The target is a helix-turn-helix transcriptional regulator from Klebsiella.

Target sequence: MNIKPSGELGKKLKSIRVSEGISQSVLSDLTGISISTIKKYESGIIEPGGVTLRRFTTHQSFKKYTLWLMSDETSEAAGQVAPRLNFDEGDTNEH

Starting nanobody binder, numbered sequentially along the chain: QVQLVESGGGPVEAGGSLRLSCAASGRGARRLLKAWFRQAPGKEREFLSVLRWSDGRTSIADSVKGRFTMSRDPAKITVYLQMNGLKPEDTAVYYCAAVPGFDTGSYRSADFYDDWGQGTQVTVSS

Predicted starting complex, target first:
Amino acid sequence: MNIKPSGELGKKLKSIRVSEGISQSVLSDLTGISISTIKKYESGIIEPGGVTLRRFTTHQSFKKYTLWLMSDETSEAAGQVAPRLNFDEGDTNEH
Amino acid sequence: QVQLVESGGGPVEAGGSLRLSCAASGRGARRLLKAWFRQAPGKEREFLSVLRWSDGRTSIADSVKGRFTMSRDPAKITVYLQMNGLKPEDTAVYYCAAVPGFDTGSYRSADFYDDWGQGTQVTVSS
């Protein structure tokens, strides 16, 4: 596996948190990861490691994102989804 | 590393239409957000549209709403910008951009996106 500079996993973890509508403090309570560490992941200062990723992929609230978090893919049949973001008002797919 | 390649630009008469394509490849080709921006000479990059790759939902900038639409072909890992009713003021280099995740309210800023294509020139003659 190549060294990754980009903060990609941190951005994905932030997307999960925002999609669930929870604060960094609530996420800290749910996962046991300190708020300071969550801030560093989300800003890209450090990359989450395997222990952190397992806290998400095994958590009842977040395990539905596992496939997307690790591969950018989803599977409706397996109940695996990507985080959702509501765009600004009036911004939807065409009818 | 994702690679983004725009195509479909070129000269077009005012009132005409063009469809731009942005094909993605490599690691991260299916990144969550894909966007179109444009940059006219001497101006900053202007947000045009964004698409969420997971479900195809889009958002279109007010300045081009009704004339431009964004779509995708999942099999080709490609996003499109359909541009109708083109005007001379639409003359610009058009860019495709991508980012693996999102933050509320940030997706309209060029600084939000990590990866960029080389751009494709659109020139609308009067």

All structures and outcomes here are computed rather than measured, and real binding may differ.

## Step 1: positions 30 and 58

According to the model, Arg30→Lys + Thr58→Ile likely enhances binding. In the binder's CDR1, Arg30 only grazes target Asp72 and Glu73, whereas Lys30 rests against Glu73 and forms a salt bridge. In CDR2, Ile58 remains peripheral, brushing target Phe87, Thr92 and Asn93. The salt bridge is a plausible source of the gain, although neither substitution is tested alone. Both are carried into the running best.

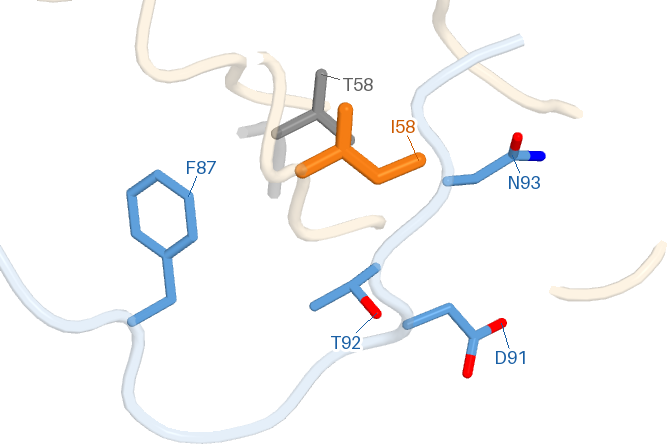
Thr58→Ile near target Phe87, Thr92 and Asn93, with the old side chain gray, the new one orange and target residues blue. Each close-up shows one of several predicted models, with close polar atoms joined by dashes; the description keeps to bonds found in a majority of the models.

## Step 2: position 103

The binder is changed by Asp103→Tyr, and the predicted result is impaired binding. Asp103, in CDR3, forms a salt bridge with Lys11 on a target helix. Tyrosine lies against target Lys14 and Val18 instead, and the pose shifts, bringing binder Pro100 against target Lys12. The new packing apparently fails to make up for the lost charge pair, and the substitution is dropped.

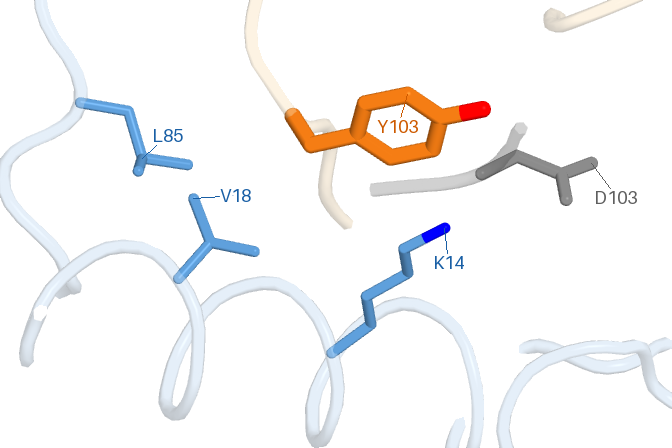
Asp103→Tyr near target Lys14, Val18 and Leu85, with the old binder laid onto the new pose.

## Step 3: positions 100 and 114

Pro100→Thr + Asp114→Trp is predicted to weaken binding. In CDR3, Thr100 keeps proline's contact with target Glu8 and adds Lys12, while Trp114 trades a salt bridge to target Lys11 for packing against Glu8 and Lys11. Elsewhere, binder Phe102 reaches target Pro83, and binder Lys30 loses its packing on target Glu73. Losing either the acid or proline's rigidity could outweigh the added surface. Neither substitution is kept.

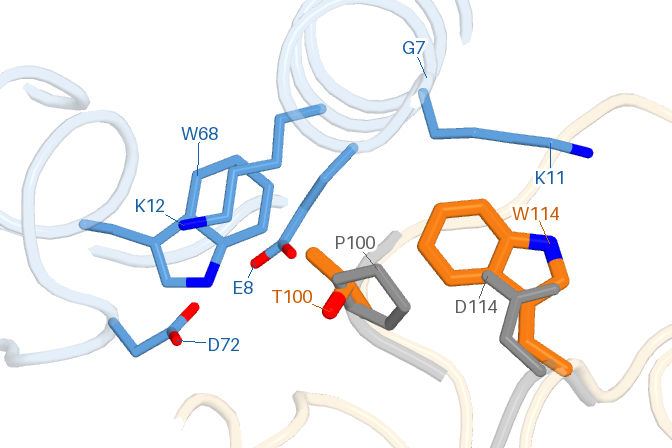
Pro100→Thr + Asp114→Trp near target Glu8, Lys11 and Lys12.

## Step 4: positions 101 and 103

The Gly101→Ala + Asp103→Asn mutant should bind far less avidly than the running best. Binder Gly101 lightly touches target Lys11 and Ser15, and Asp103 pairs with that same lysine. The mutant has no reliable placement on the target. A methyl group may crowd the CDR3 turn, and the amide lacks aspartate's charge, but these effects cannot be separated. The pair is set aside.

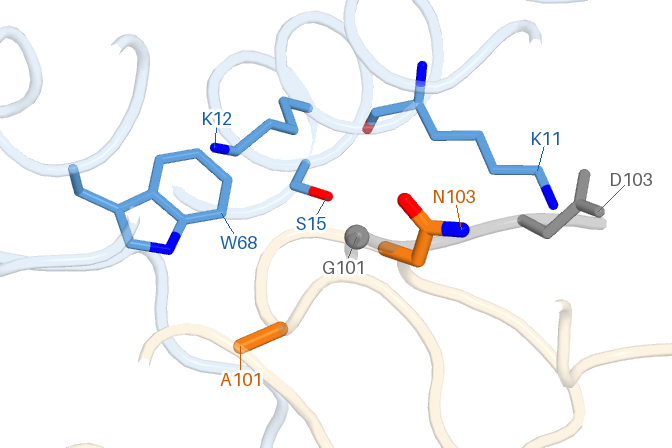
Gly101→Ala + Asp103→Asn laid onto the earlier pose, near target Lys11, Lys12 and Ser15.

## Step 5: position 33

From what the model says, Leu33→Lys likely diminishes binding sharply. Leu33, in the binder's CDR1, sits against Leu85 and Phe87 of a target loop. With lysine, the model cannot settle on a complex, probably because a charged group is costly to bury between nonpolar side chains. Leucine stays.

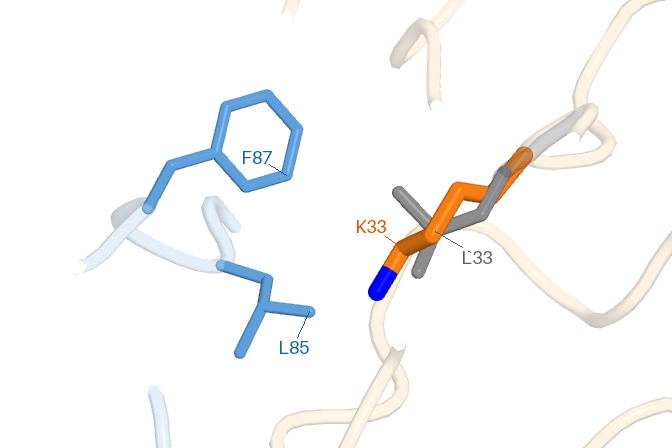
Leu33→Lys laid onto the earlier pose, beside target Leu85 and Phe87.

## Step 6: position 114

With Asp114→Val in the binder, the expected consequence is severe impairment of binding. The salt bridge to target Lys11 disappears, and valine hardly reaches the lysine. Tryptophan also removed this bridge in step 3, so both results suggest that the position needs its negative charge. Aspartate is retained.

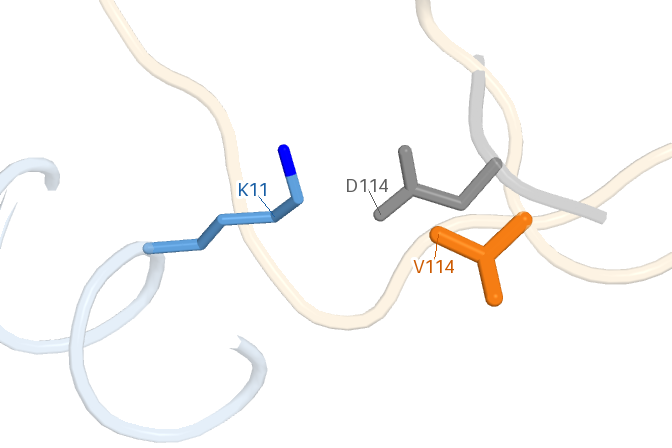
Asp114→Val beside target Lys11.

## Step 7: position 56

Gly56→Ile greatly weakens predicted binding. This CDR2 glycine has no consistent contact with the target, yet the mutant cannot be placed with confidence. The contacts do not explain the result. Glycine can adopt backbone angles that a β-branched residue cannot, so the binder's loop shape may be at stake. The substitution is discarded.

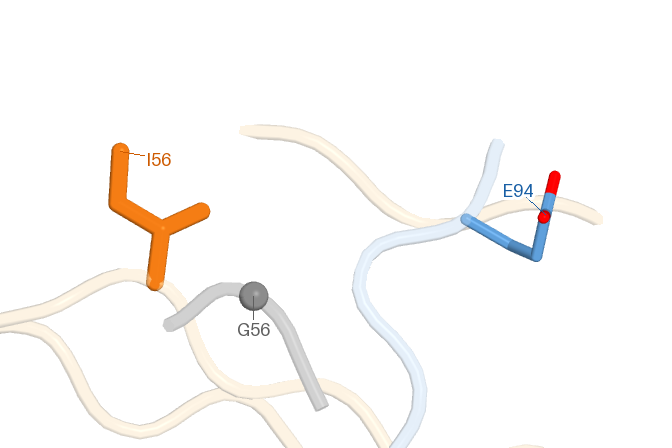
Gly56→Ile with target Glu94.

## Step 8: positions 107 and 112

The Tyr107→Gln + Phe112→Leu mutant is expected to bind much less avidly than the running best. In CDR3, Tyr107 lies against target Phe87, while Phe112 just brushes target Leu85. No dependable pose emerges once both rings are gone. The loss could lie in the packing around Phe87, in internal support for CDR3, or in both. Neither substitution goes forward.

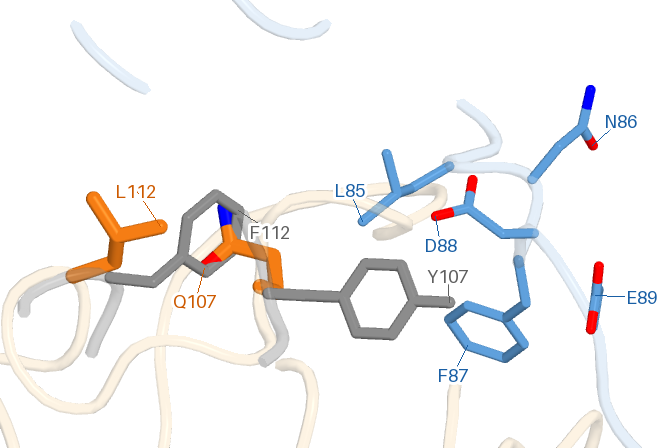
Tyr107→Gln + Phe112→Leu laid onto the earlier pose, near target Leu85, Phe87 and Asp88.

## Step 9: position 112

The model indicates that Phe112→Pro likely diminishes binding a great deal, leaving the complex poorly defined. The slight contact of binder Phe112 with target Leu85 seems too small to account for this. The ring may instead brace CDR3, which would also fit step 8, and proline additionally restricts the backbone. Phenylalanine remains.

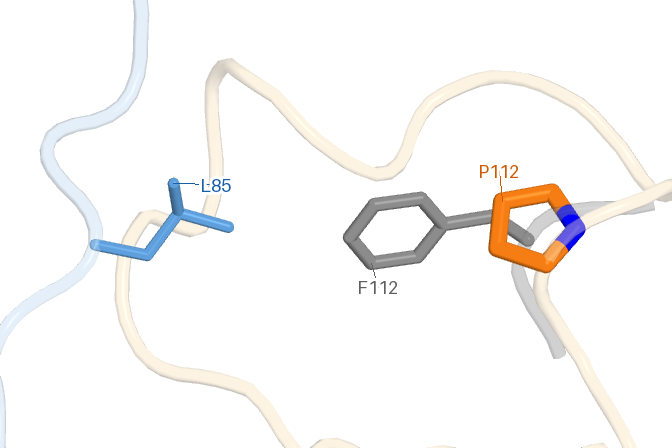
Phe112→Pro laid onto the earlier pose, beside target Leu85.

## Step 10: position 100

The binder receives Pro100→Glu, and a large impairment of binding is predicted. Pro100 rests against target Glu8, whereas the mutant finds no convincing pose. Glutamate would bring like charges together. Like threonine in step 3, it also removes a ring that may hold CDR3 in shape. Proline is kept.

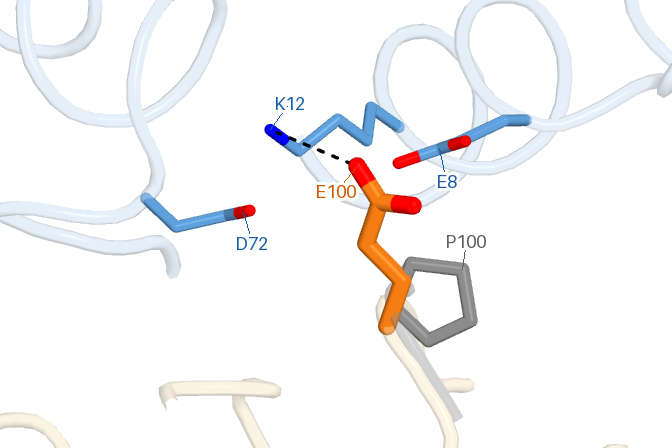
Pro100→Glu near target Glu8, Lys12 and Asp72.

## Step 11: positions 59 and 104

Ser59→Phe + Thr104→Leu strongly weakens binding in the model. The small Ser59 of CDR2 fits against target Phe87, and Thr104 of CDR3 skims target Lys14. With both enlarged, the binder's placement becomes uncertain. A ring at 59 may intrude on the space that Phe87 occupies, though a contribution from Leu104 cannot be excluded. Both are dropped.

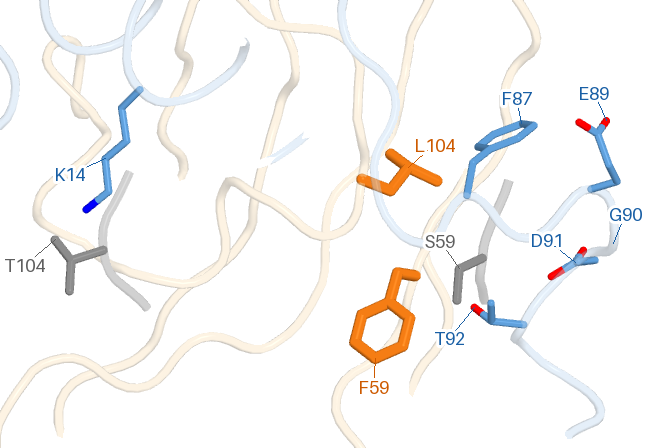
Ser59→Phe + Thr104→Leu near target Lys14 and Phe87.

## Step 12: position 52

The Arg52→Phe mutant should bind far less avidly than the running best. Arg52, in CDR2, runs along target Arg84 and Phe87 and donates a hydrogen bond to the backbone of target Leu85. Phenylalanine yields no trustworthy pose. Its broad, rigid ring may fit poorly where an aliphatic chain can follow the target loop. It is not adopted.

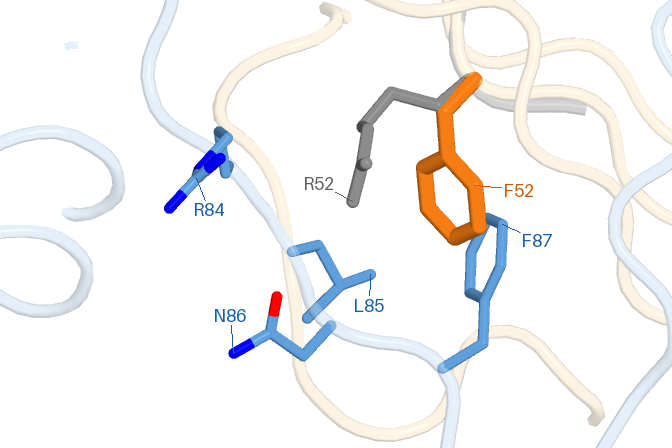
Arg52→Phe laid onto the earlier pose, beside target Arg84, Leu85 and Phe87.

## Step 13: position 101

By the model's account, Gly101→Arg likely diminishes binding drastically, and no clear pose is found. Binder Gly101 lies close to target Lys11 and Ser15, where arginine would add both bulk and a like charge. Since the alanine-containing mutant of step 4 also fares badly, there may be little room for any side chain. Glycine stays.

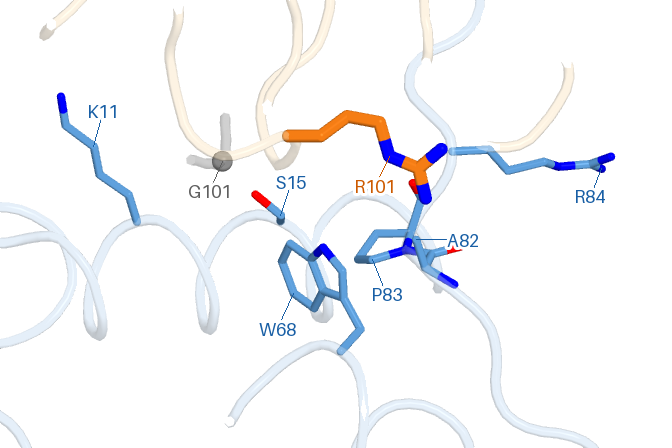
Gly101→Arg laid onto the earlier pose, near target Lys11, Ser15 and Trp68.

## Step 14: position 52

The binder is changed by Arg52→Leu, and the predicted result is enhanced binding. Leucine gives up arginine's hydrogen bond and its contact with target Arg84, nestling against Leu85 and Phe87. Binder Arg57 takes over the bond to the Leu85 backbone, binder Phe102 reaches target Pro83, and binder Leu33 loses its packing on Phe87.

A compact aliphatic group seems to suit this nonpolar patch, and it removes a positive charge beside target Arg84. The contrast with phenylalanine suggests that shape matters as well as hydrophobicity. Leu52 joins the running best.

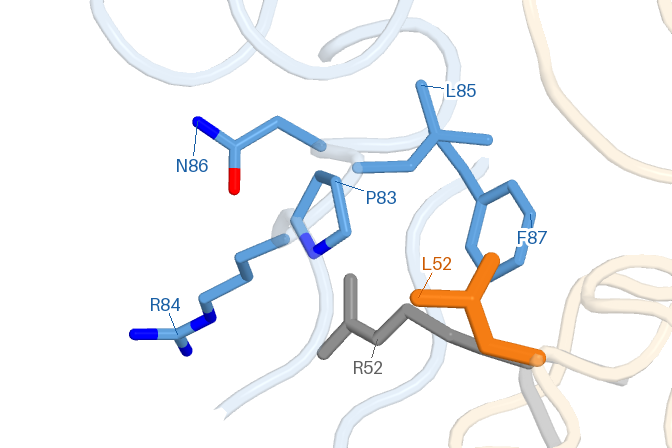
Arg52→Leu beside target Arg84, Leu85 and Phe87.

## Step 15: position 59

Ser59→Tyr is predicted to weaken binding severely. Binder Ser59 is in close contact with target Phe87, and tyrosine leaves the complex without a reliable arrangement. This single substitution supports the reading of step 11 that an aromatic ring is too large here. Serine is retained.

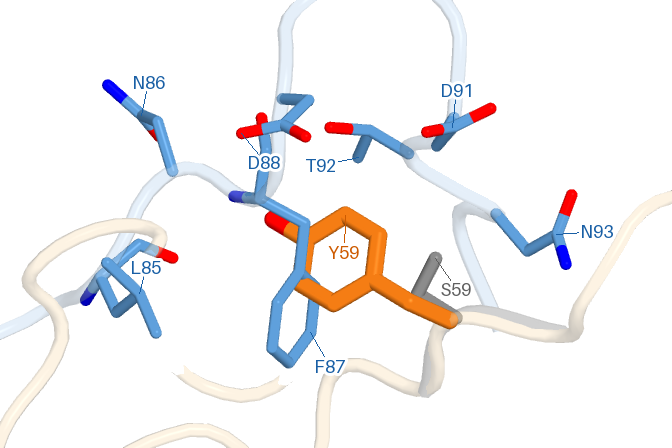
Ser59→Tyr laid onto the earlier pose, near target Asn86, Phe87 and Asp88.

## Step 16: positions 32 and 103

The Leu32→Phe + Asp103→Leu mutant should bind much less avidly than the running best. Leu32, in CDR1, rests on target Trp68, and Asp103 at this stage forms its salt bridge with target Lys14. The mutant cannot be positioned with any certainty. Phe32 may crowd the tryptophan, while Leu103, like the earlier replacements there, removes an acid facing lysines. Either could be responsible, and neither is kept.

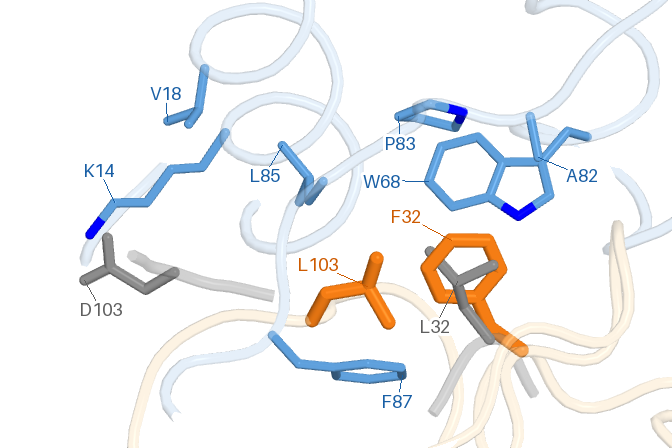
Leu32→Phe + Asp103→Leu near target Lys14, Val18 and Trp68.

## Step 17: positions 30 and 57

In the model's view, Lys30→Asp + Arg57→Gln likely diminishes binding. Binder Asp30 loses the salt bridge to target Glu73 and sits near the like-charged Asp72. Binder Arg31 gains a bridge to that aspartate but also approaches target Lys12.

The CDR2 substitution looks favorable locally. Gln57 removes a positive charge near target Arg84, keeps the bond to the Leu85 backbone, and adds a backbone hydrogen bond and packing at Phe87. The charge reversal at 30 is thus the likelier cause of the loss, though it is not isolated. Both are set aside.

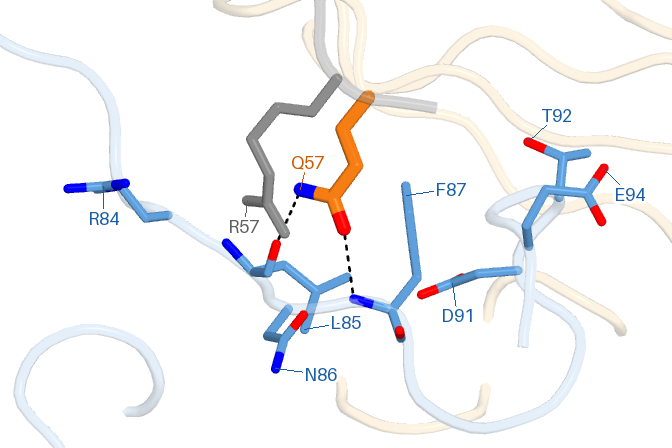
Arg57→Gln near target Arg84, Leu85 and Phe87.

## Step 18: position 102

The binder takes Phe102→Leu, and a large enhancement of binding is predicted. Phe102, in CDR3, spans target Ser15 and Val18 on the helix and Pro83, Arg84 and Leu85 on the loop. Leucine lets go of Pro83 and Arg84, keeps the rest, including a hydrogen bond from its backbone to Ser15, and adds packing on target Lys14 and a main-chain hydrogen bond with target Lys11.

The pose shifts as well. Binder Leu33 regains target Phe87, binder Asp55 forms a salt bridge with target Arg84, and binder Arg57 hydrogen-bonds to target Asn86, while binder Asp103 loses its bridge to Lys14. The smaller side chain probably lets CDR3 settle closer to the helix. Leu102 enters the running best.

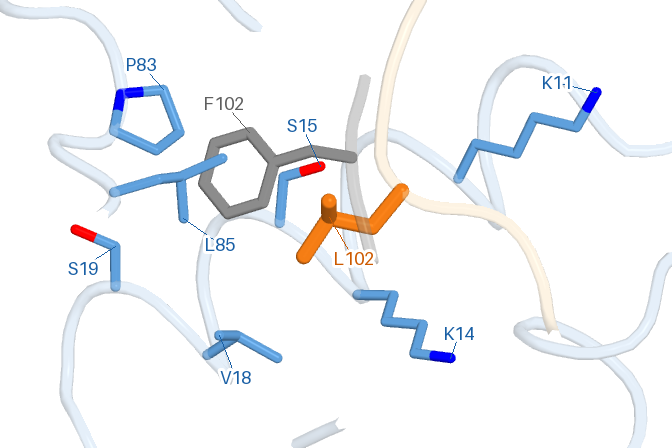
Phe102→Leu among target Lys11, Lys14, Ser15, Val18 and Leu85.

## Step 19: position 107

Tyr107→Phe has essentially no effect on predicted binding. Either ring on the binder lies against target Phe87, so the hydroxyl appears dispensable. Together with step 8, this is consistent with the ring being the useful part. The running best keeps tyrosine.

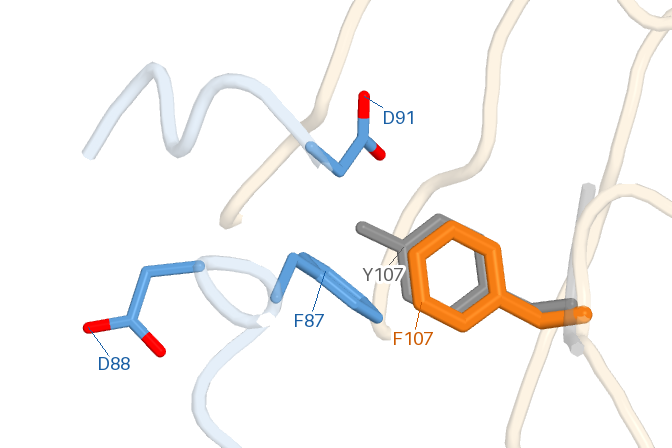
Tyr107→Phe near target Phe87, Asp88 and Asp91.

## The resulting design

The best design overall carries Arg30→Lys + Arg52→Leu + Thr58→Ile + Phe102→Leu. It is predicted to bind far better than the starting binder, with a confidently modelled interface.

Final sequence: QVQLVESGGGPVEAGGSLRLSCAASGRGAKRLLKAWFRQAPGKEREFLSVLLWSDGRISIADSVKGRFTMSRDPAKITVYLQMNGLKPEDTAVYYCAAVPGLDTGSYRSADFYDDWGQGTQVTVSS

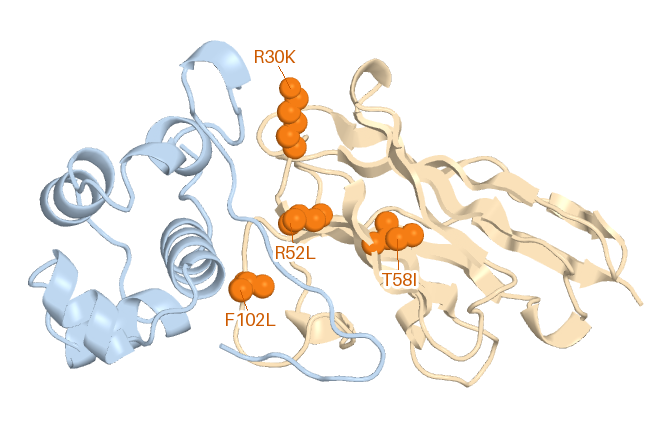
The final complex, with the target pale blue, the binder pale orange and the side chains that differ from the start as orange spheres.

## What the target wants

The predictions favor a close, largely nonpolar fit around target Leu85 and Phe87. Binder Leu33, Val50, Leu52, Ser59 and Tyr107 surround Phe87, while Leu102 links Leu85 to the helix bearing Lys14, Ser15 and Val18. Leucine is preferred to phenylalanine at both 52 and 102. Position 59 appears to need a small side chain, and 107 accepts either tyrosine or phenylalanine. Binder Leu32 covers target Trp68.

Around this core, the predictions favor complementary charges. Binder Asp103 and Asp114 both pair with target Lys11 in the final design, and every variant lacking either acid fares worse. Binder Lys30 pairs with target Glu73, binder Arg31 with target Glu8, and binder Asp55 with target Arg84.

The model also favors keeping binder Gly56, Pro100, Gly101 and Phe112, which may shape the loops even where they make little contact. It argues against a charge at 33, rings at 52 or 59, and probably acids at 30 or 100, where they would face the target's own acidic residues.